# Reshaping a minibinder against Ala-tRNA(Pro) hydrolase

Let's begin with a tyrosine. It sits on a loop of our target, a bacterial Ala-tRNA(Pro) hydrolase, and side chains from a 76-residue helical minibinder gather around it. Every structure and outcome here is computed, with no experimental confirmation.

Our target: MTDLTEPAAPALAPGPHHATPERLLARLGELGIQTRTVEHPPLYTVEESRRLRGDLPGGHCKNLFLKDRKDQLWLVVTLEDRPIEMKSLSDRIGSARLSFGRPELLVEALGVTPGAVTPFSLINDPAQRVTVVLDRGMLDLDPLNYHPLTNRATTAIAPADLLRFIAACGHTPRIVDLA

Our starting binder: SEVERLKRRLKELAREMEEASEEEKEAIRQRIYRVMDRLLKVREENGLEDEDDEELYQEALVIYNIRSYSYEIMLQ

That tyrosine is target Y44. The binder's second helix runs from it past target P114, P103 and R102, while its third helix rests on target F100.

## R5A

Scoring of R5A predicts binding level with the starting design. Binder R5, in helix 1, has no stable partner, and alanine merely grazes target L4. There seems little to lose or gain, and we keep the start.

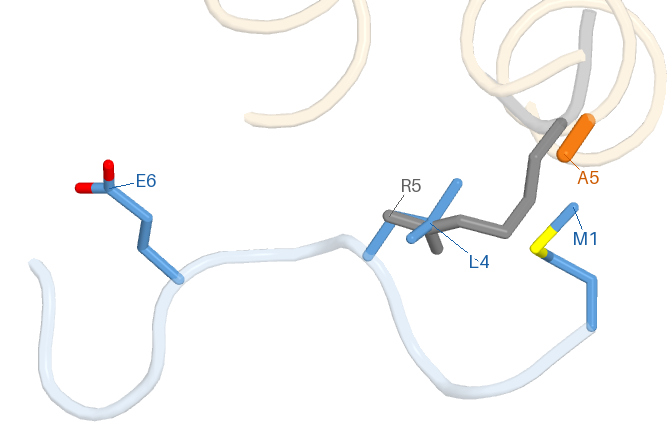
R5A near target M1, L4 and E6, with the old side chain gray, the new one orange and target residues blue. Throughout, dashed lines are the polar contacts of just the one model drawn; a bond that most other predictions lack is treated as absent in the text.

## Q30F and R34F

Applied to the start, Q30F with R34F is predicted to disfavor binding. In helix 2, binder Q30 and R34 hydrogen-bond to the backbone of target L12 and P10, respectively. The phenylalanines lie against target P10, E6 and P7, but their rings cannot replace those bonds, which may explain the loss.

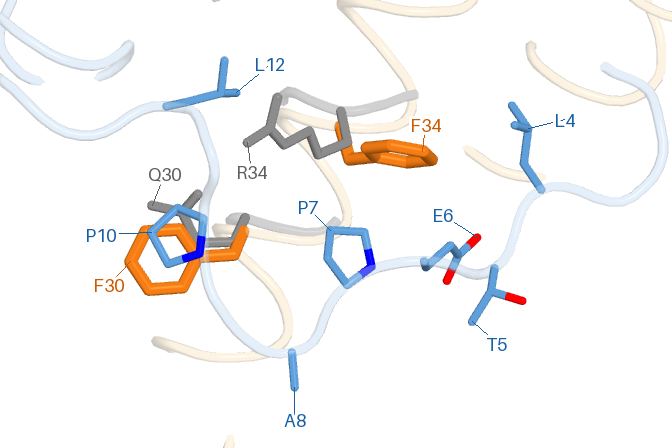
Q30F and R34F near target E6, P7, P10 and L12.

## Y33I and R67E

One would expect the mutant with Y33I and R67E to bind more tightly than the start. In helix 2, binder I33 gives up tyrosine's hydrogen bond to target G115 and nestles against target P103 and P114, nonpolar rings that should suit isoleucine. Binder loop residue R67 only skims the surface, whereas E67 meets target L43. Either mutation could be responsible, and both go forward.

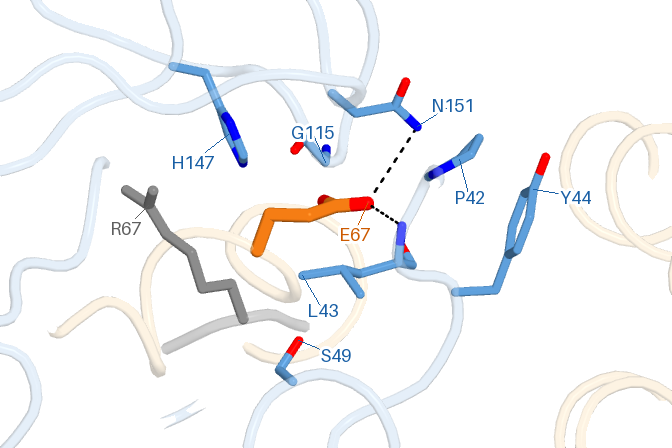
R67E near target L43, Y44, S49 and H147.

## R29L and E72V

Introduced into the best design so far, R29L with E72V produces a large predicted loss in binding. Binder R29, in helix 2, lies on target Y44 and hydrogen-bonds to target T113 and the P114 backbone. Leucine loses those bonds and hardly reaches the ring. Binder position 72, in helix 4, has no lasting contact either way, so R29L is the likelier cause.

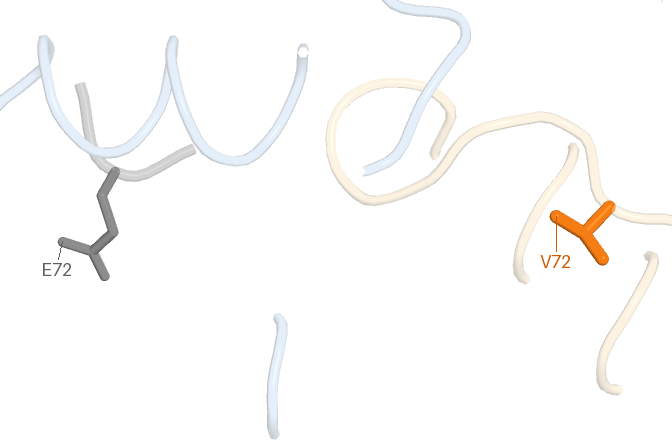
E72V, with the old binder laid onto the new pose and no target residue close enough to draw.

## R9H

Scoring of R9H places its predicted binding alongside the best design so far. Binder R9, in helix 1, hydrogen-bonds to target T5, and histidine lets go. That bond appears dispensable, but with no gain we keep arginine.

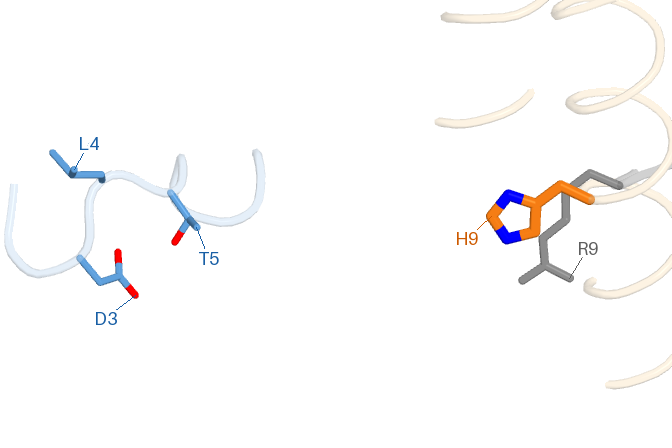
R9H near target D3, L4 and T5.

## R34K and D37E

Applied together, R34K and D37E are predicted to disfavor binding. Both helix 2 mutations preserve charge. Binder E37 retains the salt bridge to target R102, but K34 loses arginine's hold on target L12 and the P10 backbone, and binder K41 leaves target R102. Side-chain shape and reach apparently matter beyond charge, though we cannot separate the two mutations.

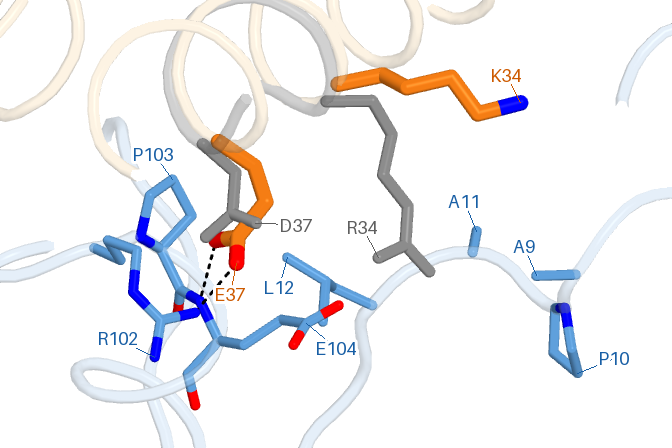
R34K and D37E near target P10, L12, R102 and E104.

## E72Q and Q76I

One would expect the mutant with E72Q and Q76I to bind about as tightly as the best design so far. Binder Q72 gains a hydrogen bond from helix 4 to the backbone of target G59, while the binder's terminal residue stays free. The new bond brings no evident benefit, so neither mutation is kept.

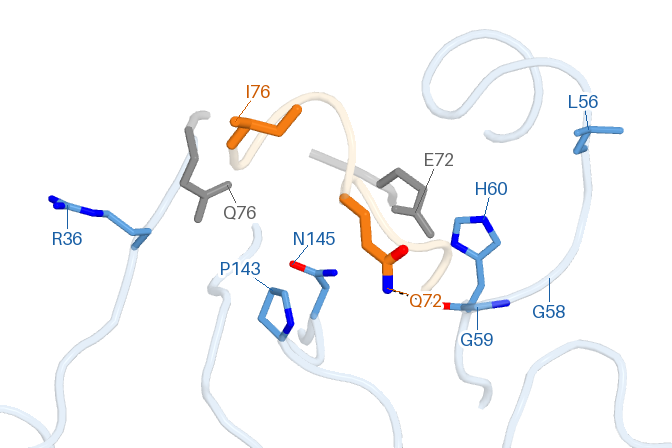
E72Q and Q76I with target G58, G59 and H60.

## Y69H

Introduced into the best design so far, Y69H produces no net change in predicted binding. In the loop after helix 3, binder Y69 brushes target V46 and R53, and histidine brushes target K62 instead. Neither ring is firmly engaged, and tyrosine stays.

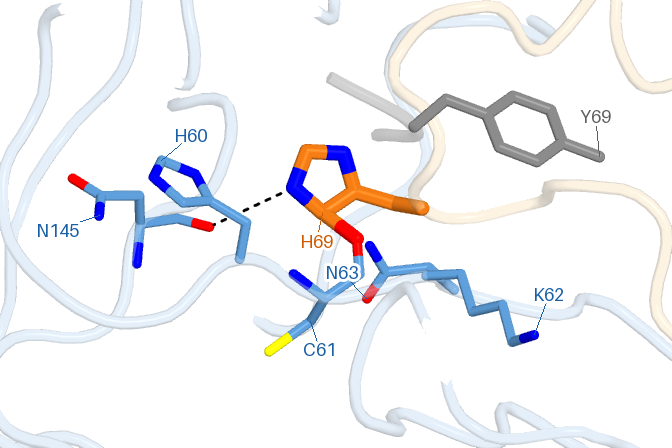
Y69H near target C61, K62 and N63, with the old binder laid onto the new pose.

## E26M and L61Y

Scoring of E26M with L61Y puts predicted binding far below the best design so far. Binder E26, in helix 2, hydrogen-bonds to target Y44, and methionine forfeits that bond. In helix 3, binder L61 touches target L64 and F100, while the bulkier tyrosine keeps only F100. Two separate patches suffer, and either could account for the drop.

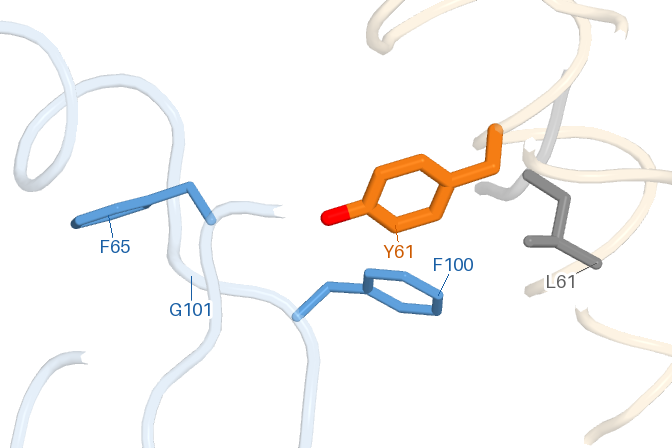
L61Y near target F65, F100 and G101, with the old binder laid onto the new pose.

## E49D and M74F

Applied to the best design so far, E49D with M74F is computed to be binding-neutral. Binder loop residue D49 finds a salt bridge to target R97 that glutamate lacked. Binder position 74, in helix 4, has no settled contact before or after. The contacts don't explain why the bridge fails to help, and we keep neither mutation.

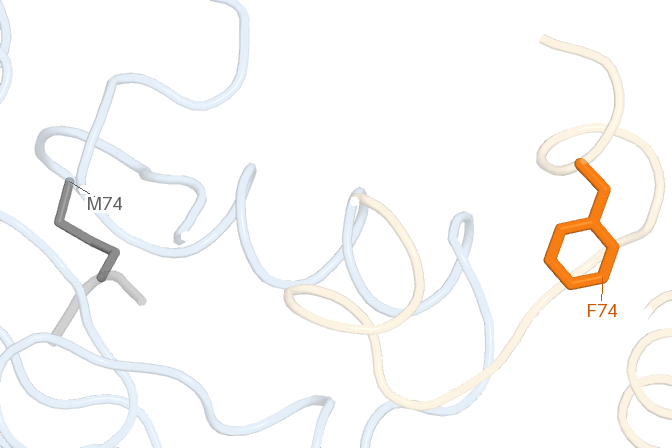
M74F, with the old binder laid onto the new pose and no target residue near enough to show.

## R8G and K25I

One would expect the mutant with R8G and K25I to bind more weakly than the best design so far. Binder K25, in helix 2, rests on target Y44 and pairs its charge with target E48. Isoleucine manages only the packing, and binder M17 and R29 slip off that tyrosine. Binder position 8 stays outside the interface, but glycine could also contribute by loosening helix 1.

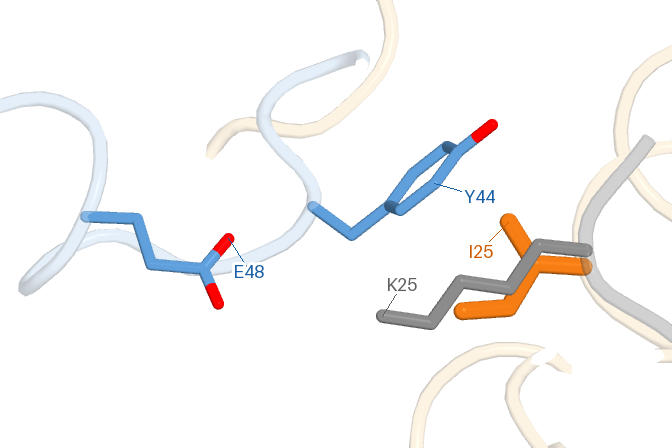
K25I beside target Y44 and E48.

## I66P

Introduced into the best design so far, I66P produces a large predicted gain in binding. This binder loop position trades packing against target Y44 and T45 for target G115. As the pose shifts, binder Y69 settles against target K62 and hydrogen-bonds to it. Proline restricts the backbone, so it plausibly holds the loop in a better-fitting shape. We carry it forward.

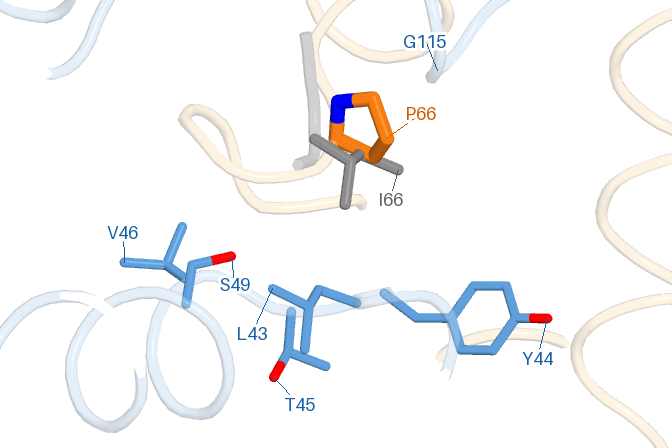
I66P near target Y44, T45, V46 and G115.

## E22Y and E59M

Scoring of E22Y with E59M puts predicted binding above the best design so far. Binder E22, in helix 2, sits near another negative charge, target E48. Tyrosine removes that repulsion, fits against target P42, Y44 and E48, and hydrogen-bonds to the P42 backbone. Binder position 59, in helix 3, has no regular partner either way, so E22Y probably matters more, though it is never tried alone. Both go forward.

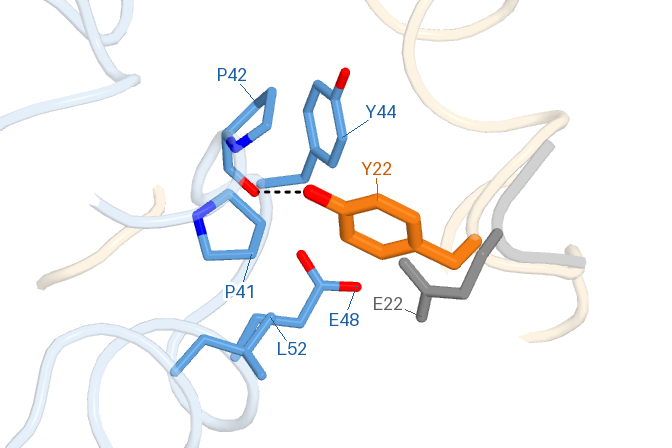
E22Y near target P42, Y44 and E48.

## L40V

Applied to the best design so far, L40V is predicted to be binding-neutral. Leucine and valine both reach target R102 from helix 2, so the smaller side chain seems sufficient. Leucine stays.

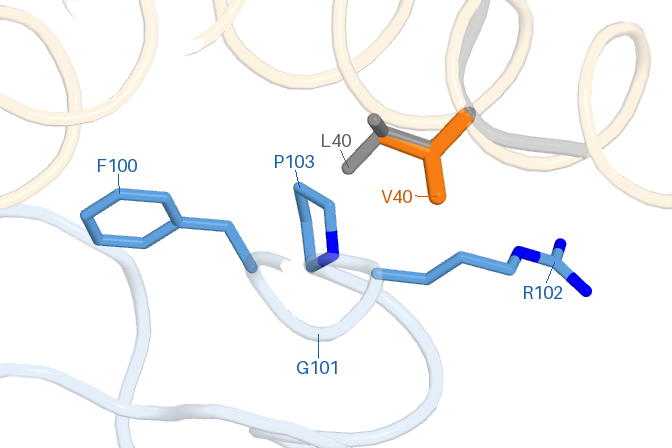
L40V near target F100, R102 and P103.

## D50W and Y57F

One would expect the mutant with D50W and Y57F to bind about as tightly as the best design so far. Binder loop residue W50 exchanges a salt bridge to target R69 for broad packing across target K67 to R69 and R97 to S99. In helix 3, binder F57 loses the hydrogen bond to target I84's backbone but stays on target M86 and F100. Gains and losses may cancel, and neither mutation is kept.

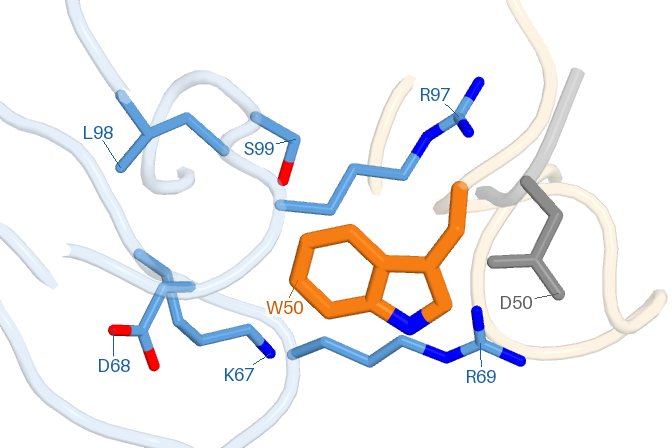
D50W near target K67, R69, R97 and S99.

## What this target wants

The best design overall carries E22Y, Y33I, E59M, I66P and R67E. It is predicted to bind far better than the start, through a confidently modelled interface.

Its sequence: SEVERLKRRLKELAREMEEASYEEKEAIRQRIIRVMDRLLKVREENGLEDEDDEELYQMALVIYNPESYSYEIMLQ

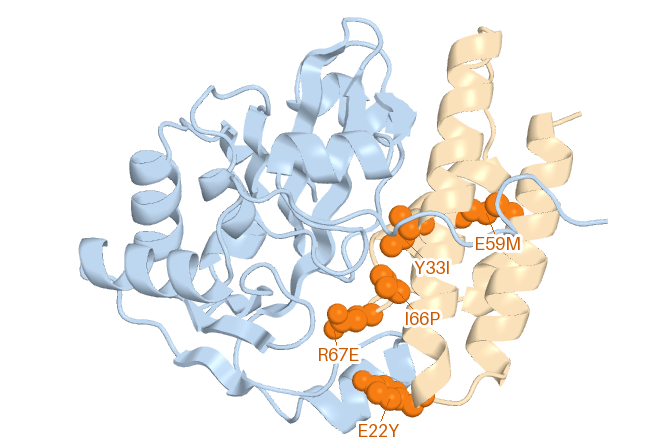
The final complex, with the target pale blue, the binder pale orange and side chains that differ from the start as orange spheres.

So we return to target Y44. Around it, the predictions favor side chains that combine packing with polar bonds: tyrosine at binder position 22, lysine at 25, glutamate at 26 and arginine at 29. Further along, the favored design sets binder I33 against the target's prolines, binder D37 against target R102, and binder L61 and Y64 against target F100. In the following binder loop, proline at 66 gives the clearest individual gain, with glutamate beside it at 67.

The predictions argue against an acid facing target E48, and against combinations that replace helix 2's hydrogen-bonding or salt-bridging residues at 25, 26, 29, 30 or 34 with hydrophobic ones. Even the charge-preserving pair at 34 and 37 falls short. Extra contacts around the edges, meanwhile, bring little predicted benefit.